Engineer: The target is an SGNH hydrolase-type esterase domain-containing protein.

Target sequence: MVATSKIQNKIAVVVKDVFLAPVYLYQGRKIKRDTVRLPEPNGERHGSVQLGKENSESSSQNKPTLNIMIVGDSAAAGVGSETQQEALVGKLIPILQKQPAISDQFKTLYWSLQATTGHTSFDILRRLYIMPTPSEPIDIMVLSVGVNDTTSRVSVDRWQQQIKDIIIIAQRKFGVRELVFLSLPPMAKMPAISAPLNNFVGAKASILDGTLQQTCMTHDNVTYMATDFTRMIAEHSNGRPIDIKVMFASDGFHPSSLMYGYWAQQLSELIVELLDSSTH

Starting minibinder sequence: SEMSESDFEEEARIFTKEAFKVLRRAKEKGLSAEQTAERLQSLIDERFFLHLGFFLGGEVKVEFDPDEPDKDLTPEDKKLEKKLDRYVNEEDDL

Analyst: All structures and outcomes here are computed predictions, not measurements, and real binding may differ.

Engineer: What happens with histidine in place of Phe49 and threonine in place of Phe55, both in the binder's second helix?

Analyst: The design ranks about level with the start, which remains the working design. Histidine keeps the contact with target Ser152 but loses Arg153. Phe55 rests against target Ile31, Thr151 and Phe253, whereas threonine only grazes Lys32 and Phe253. Neither phenylalanine appears essential.

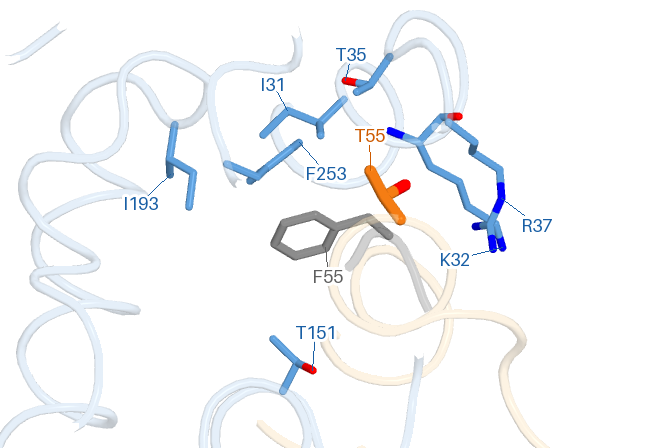
Threonine (orange) in place of binder Phe55 (gray), with target residues including Ile31, Lys32, Thr151 and Phe253 in blue. These views use one predicted model apiece and draw its polar contacts as dashes; the text goes by what most predictions agree on, which may be fewer bonds.

Engineer: And tyrosine in place of Phe15, with leucine in place of Phe54?

Analyst: That ranks lower. Phe15, in the first helix, lies against target Val18, Ala21 and Pro22, and Phe54 against target Lys32. A hydroxyl may suit that nonpolar patch poorly, but the variant cannot be placed reliably on the target, and either substitution could be responsible.

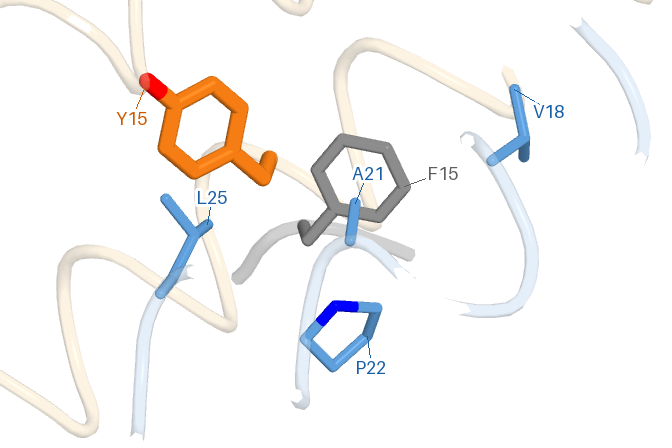
Tyrosine in place of binder Phe15, overlaid on the working design's pose, with target Val18, Ala21, Pro22 and Leu25.

Engineer: What about phenylalanine in place of Met3 and tyrosine in place of Phe49?

Analyst: The rank hardly moves. In the binder's opening loop, phenylalanine keeps methionine's contact with target Tyr26 but loses Arg29. Tyrosine at 49 meets target Ser152 and Arg153 as before, so this polar spot seems to tolerate a hydroxyl.

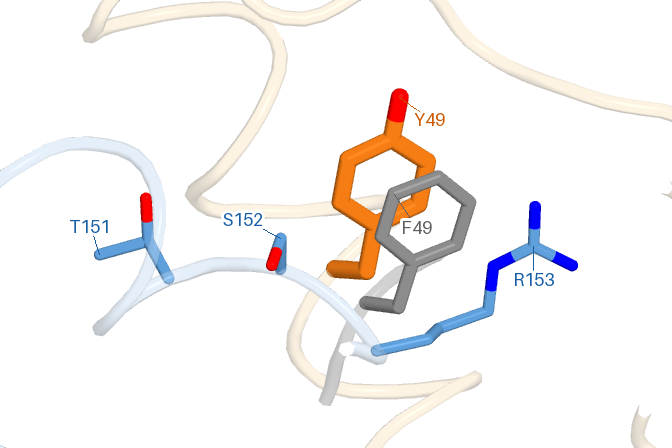
Tyrosine in place of binder Phe49, with target Thr151, Ser152 and Arg153.

Engineer: How does glutamate in place of His51 fare, with proline in place of Glu90?

Analyst: About the same. His51 touches target Leu25 and Arg29; glutamate touches Gly28 and forms salt bridges with Arg29 and Lys32. Proline, in the binder's tail, makes fuller contact with target Arg172. Offsetting this, perhaps, binder Arg47 comes near the like-charged target Arg29, and some packing is lost elsewhere.

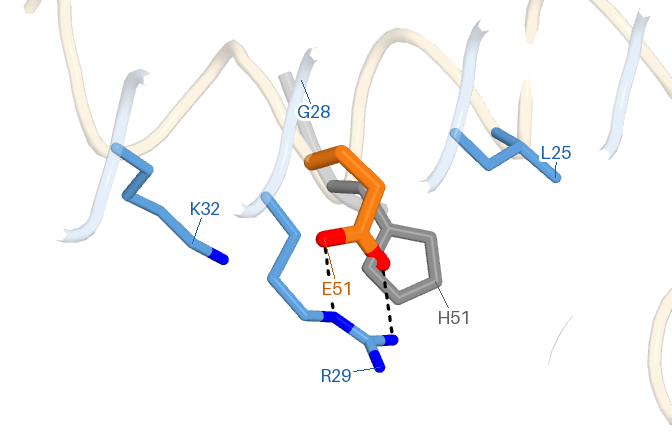
Glutamate in place of binder His51, with target Leu25, Gly28, Arg29 and Lys32.

Engineer: Suppose there is valine in place of Phe55 and glutamine in place of Gly58.

Analyst: This ranks higher and becomes the working design. Valine keeps target Ile31 and Phe253, gives up Thr151 and adds Lys32 and Thr35. In the following loop, where glycine has no steady partner, glutamine hydrogen-bonds to target Thr151 and the backbone of Asn148. Pairing nonpolar packing with hydrogen bonds plausibly suits this mixed surface, though neither substitution can take sole credit.

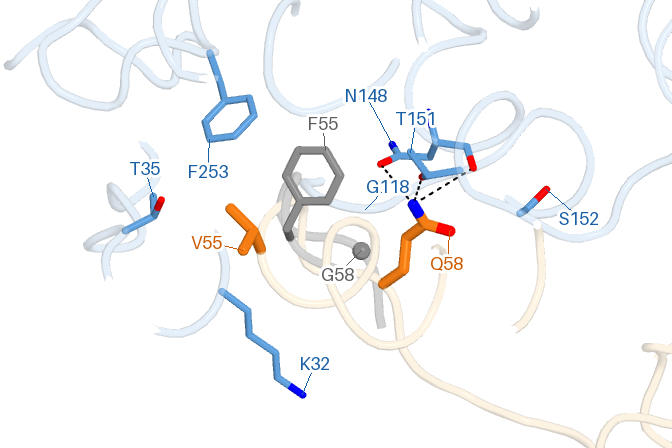
Valine in place of binder Phe55 and glutamine in place of Gly58, with target Lys32, Thr35, Asn148, Thr151 and Phe253.

Engineer: What comes of tyrosine in place of Glu46 and glycine in place of Glu90?

Analyst: The pair ranks higher, and both carry forward. Position 46, in the second helix, exchanges a salt bridge with target Arg153 for packing against it, and aromatic rings often sit well against arginine's flat, charged group. Glycine brushes target Arg172, where Glu90 has no steady contact. Either change might supply the gain.

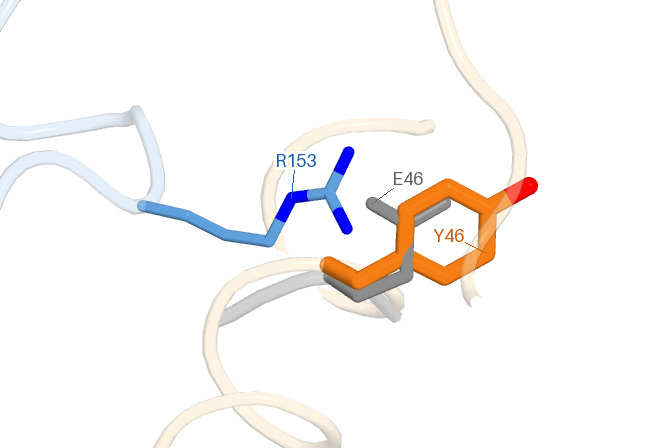
Tyrosine in place of binder Glu46, with target Arg153.

Engineer: And threonine in place of Lys71, with isoleucine in place of Leu80?

Analyst: The rank holds, so the working design stays. Loop position 71 bonds to target Arg153 through its backbone, which threonine also does. In the third helix, isoleucine keeps leucine's contact with target Arg126 but loses Tyr129, at no evident cost.

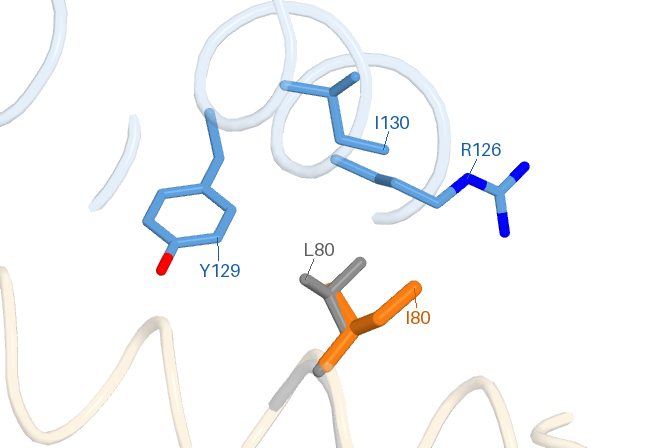
Isoleucine in place of binder Leu80, with target Arg126, Tyr129 and Ile130.

Engineer: What about tyrosine in place of Asp45 and glycine in place of Gln58?

Analyst: It comes out level. Tyrosine gives up aspartate's salt bridge with target Lys204 but spreads across Ser152, Arg153, Phe200 and Lys204. Glycine loses the hydrogen bonds to target Asn148 and Thr151. The wider packing may compensate, or those bonds may matter little.

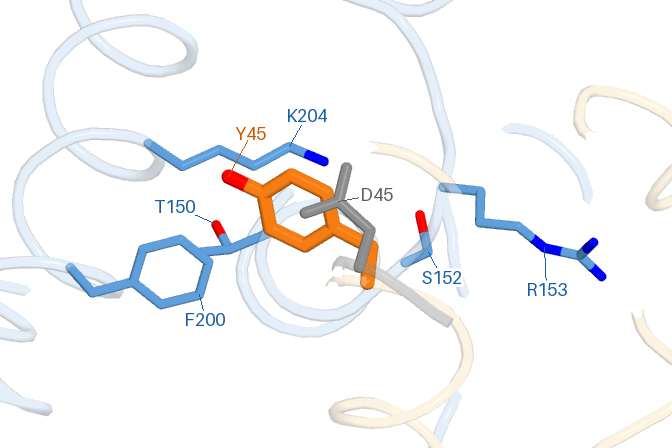
Tyrosine in place of binder Asp45, with target Ser152, Arg153, Phe200 and Lys204.

Engineer: How about tryptophan in place of Gly57 and tyrosine in place of Leu73?

Analyst: These loop substitutions rank lower. Where glycine only skims the surface, tryptophan presses against target Arg37 and Thr117 and bonds to the backbone of Leu38. Tyrosine, however, loses leucine's contact with target Phe122. The cost could lie in that lost nonpolar pairing or in losing glycine's backbone freedom.

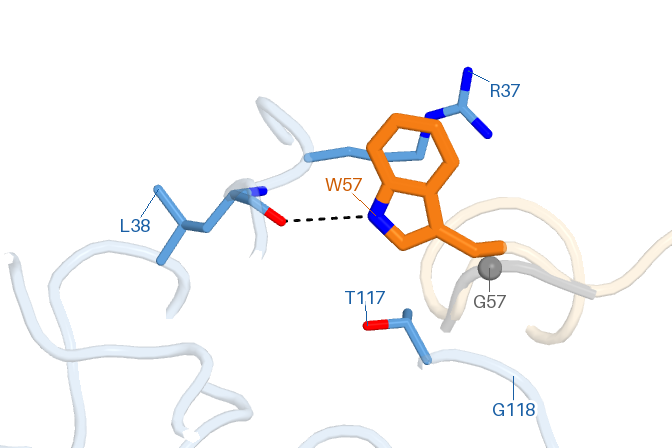
Tryptophan in place of binder Gly57, with target Arg37, Leu38, Thr117 and Gly118.

Engineer: What does glutamine in place of Asp7 do, with tyrosine in place of Leu50?

Analyst: It ranks lower than the working design. Asp7, in the first helix, forms salt bridges with target Arg29 and Arg33, while neutral glutamine finds no lasting partner. Binder Glu10 also loses its bridge to Arg29, and position 50 its backbone hydrogen bond to target Lys32. This suggests the basic patch favors acidic partners, though tyrosine may share the blame.

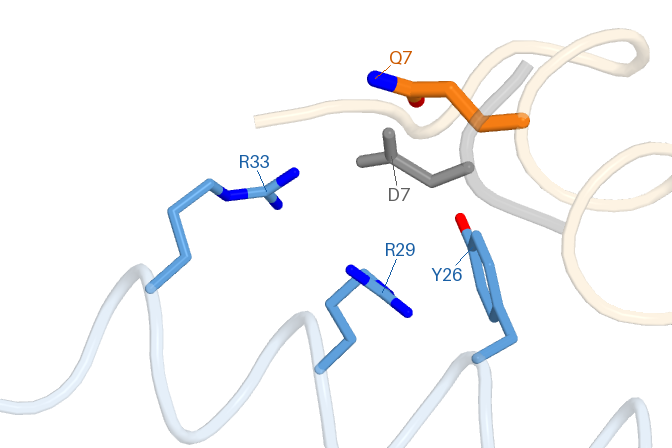
Glutamine in place of binder Asp7, with target Tyr26, Arg29 and Arg33.

Engineer: And glutamine in place of Gly57, with threonine in place of Asp77?

Analyst: That design ranks far lower. Glutamine settles against target Arg37 and Thr117. Threonine, in the third helix, keeps target Phe122 but loses aspartate's salt bridge with Arg126. Binder Asp72 switches its bridge from target Arg158 to Arg153, and binder Val62 loses its backbone bond to Arg153. Both designs that replace Gly57 rank lower despite added contact there, hinting that glycine matters, but neither isolates it.

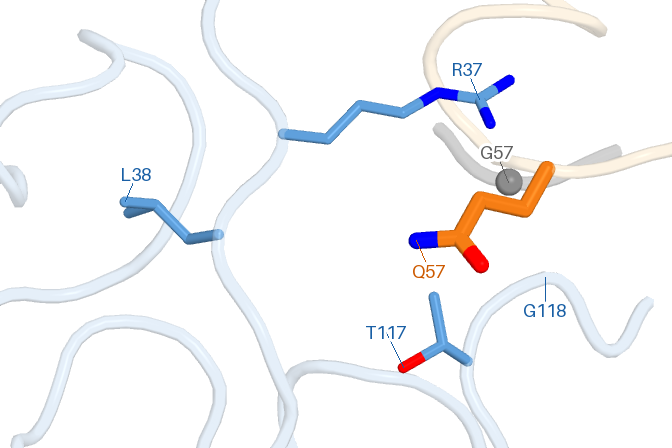
Glutamine in place of binder Gly57, with target Arg37, Leu38, Thr117 and Gly118.

Engineer: Consider glutamate in place of Phe54 and serine in place of Lys71.

Analyst: There is no real change in rank. Glutamate trades packing against target Lys32 for a salt bridge with it, and its backbone bonds to target Arg37. Serine retains the backbone bond to target Arg153, again suggesting that the side chain at 71 matters little.

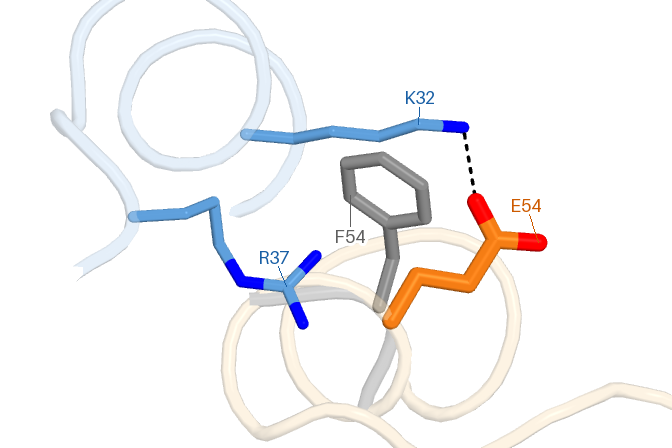
Glutamate in place of binder Phe54, with target Lys32 and Arg37.

Engineer: What about glutamate in place of Ala33 and valine in place of Leu52?

Analyst: It ranks alongside the working design. Position 33, in the second helix, scarcely reaches target Ile11 with either side chain. Valine exchanges leucine's contacts with target Thr151 and Phe253 for Ile31, apparently an even trade within a largely nonpolar patch.

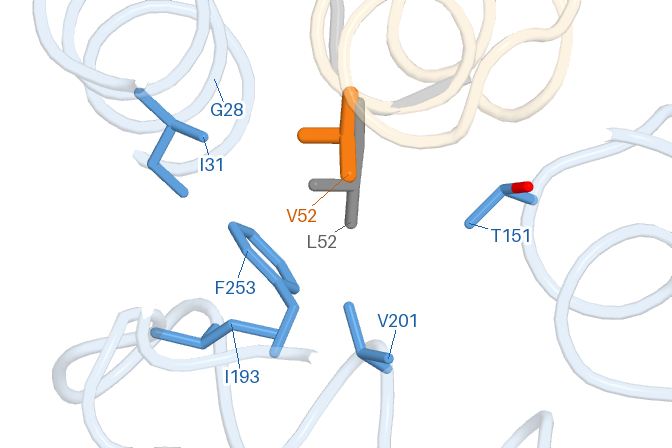
Valine in place of binder Leu52, with target Ile31, Thr151 and Phe253.

Engineer: And leucine in place of Phe48, with proline in place of Phe54?

Analyst: Together they rank higher, giving a new working design. Leucine keeps target Leu197 and Phe200, leaves Thr151 and Val201, and gains Leu25. Proline still touches target Lys32 and adds a backbone hydrogen bond to Arg37. Glutamate at 54 makes that bond too without a gain, so leucine's fit or proline's rigidity may matter more; the two cannot be separated here.

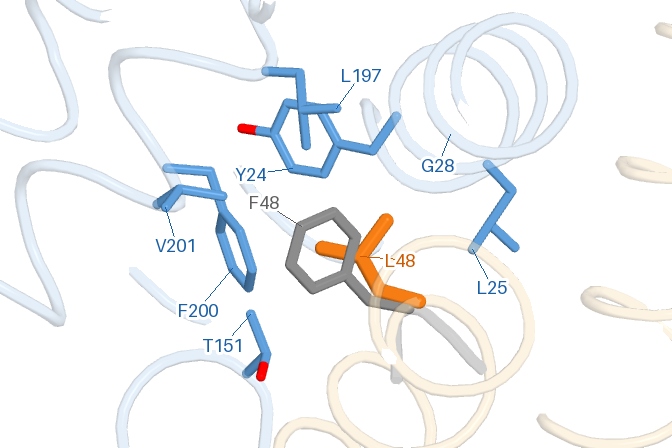
Leucine in place of binder Phe48, with target Leu25, Thr151, Leu197, Phe200 and Val201.

Engineer: How does asparagine in place of Arg47 fare, with valine in place of Leu73?

Analyst: The result ranks lower. Asparagine touches target Leu25 as arginine does, but the shorter valine loses target Phe122 and only grazes Arg158. Tyrosine at 73 also loses Phe122 in a lower-ranking design, so leucine's fit probably matters, although each comes with another substitution.

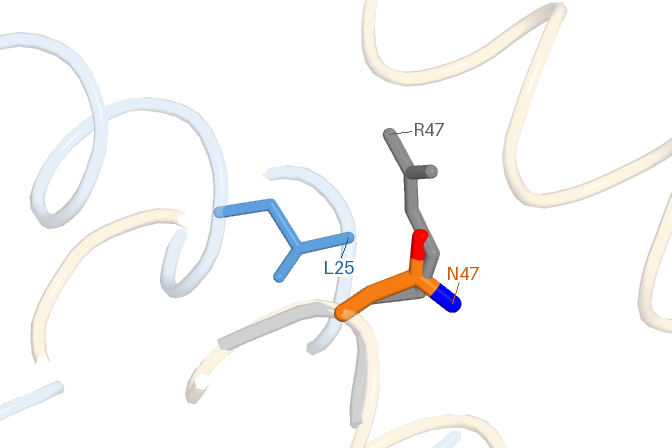
Asparagine in place of binder Arg47, with target Leu25.

Engineer: What happens with leucine in place of Met3 and aspartate in place of Glu38?

Analyst: The rank is essentially unchanged. Leucine covers target Tyr26, Arg29, Lys30 and Arg33 just as methionine does, and aspartate, in the second helix, keeps the salt bridge with target Lys10. Both preserve the local chemistry, which likely explains the tie.

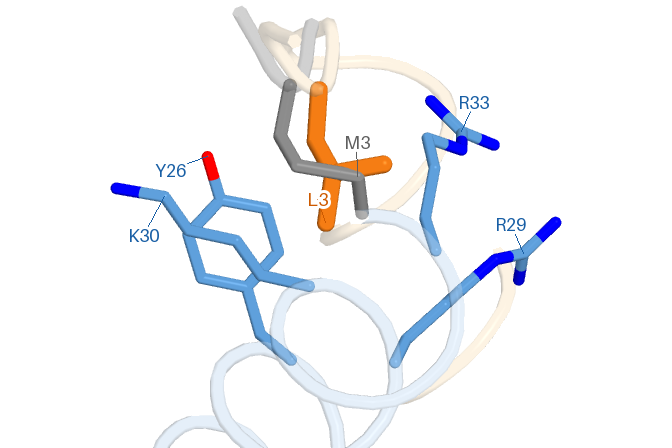
Leucine in place of binder Met3, with target Tyr26, Arg29, Lys30 and Arg33.

Engineer: And tryptophan in place of Val55, with threonine in place of Gln58?

Analyst: It ranks about equal, so neither is kept. Tryptophan retains valine's partners, adds target Ala192 and bonds to the backbone of Thr35. Threonine bonds to target Asn148 and the backbone of Gly118 but loses Thr151. The binder's opening loop also sheds contacts, perhaps cancelling any gain.

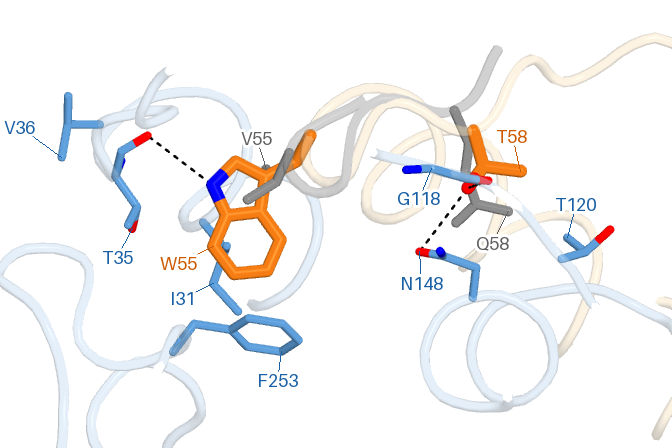
Tryptophan in place of binder Val55 and threonine in place of Gln58, with target Ile31, Thr35, Gly118, Asn148 and Phe253.

Engineer: Which design ranks highest overall?

Analyst: The working design carrying Tyr46, Leu48, Pro54, Val55, Gln58 and Gly90. It ranks far higher than the start, and its interface is predicted with confidence.

Its sequence: SEMSESDFEEEARIFTKEAFKVLRRAKEKGLSAEQTAERLQSLIDYRLFLHLGPVLGQEVKVEFDPDEPDKDLTPEDKKLEKKLDRYVNGEDDL

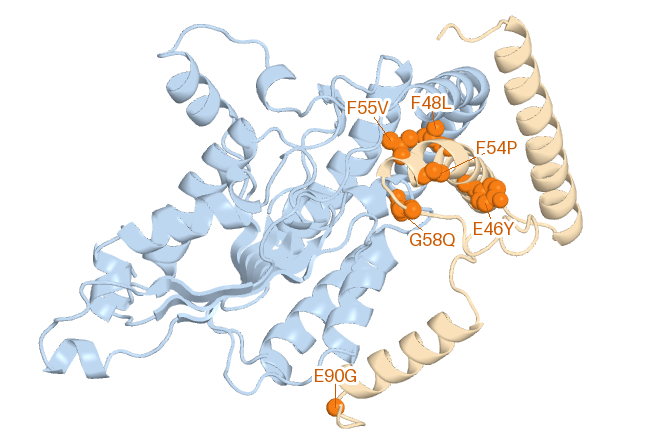
The final complex, with the target pale blue, the binder pale orange and side chains that differ from the start as orange spheres.

Engineer: What does this target want from a binder?

Analyst: The predictions favor a nonpolar center. Binder Phe8, Phe15, Leu40 and Ile44 line the target helix from Val18 to Tyr26, binder Leu48 meets target Leu25, Leu197 and Phe200, and binder Val55 meets target Ile31 and Phe253. Binder Leu84 and Tyr87 extend the interface over target Tyr129. The favored design also has an aromatic ring at 46, proline at 54 and a hydrogen-bonding side chain at 58, though none is tested alone.

Around that center, the predictions favor acids facing the target's arginines: binder Asp7, Glu10 and Glu11 toward Arg29, Asp7 also toward Arg33, and Asp77 toward Arg126. Binder positions 3, 49 and 71 appear tolerant. With the caution that every substitution comes paired, the predictions argue against neutralizing Asp7 or Asp77, adding a hydroxyl to Phe15, putting a large side chain at Gly57, or losing the contact between binder Leu73 and target Phe122.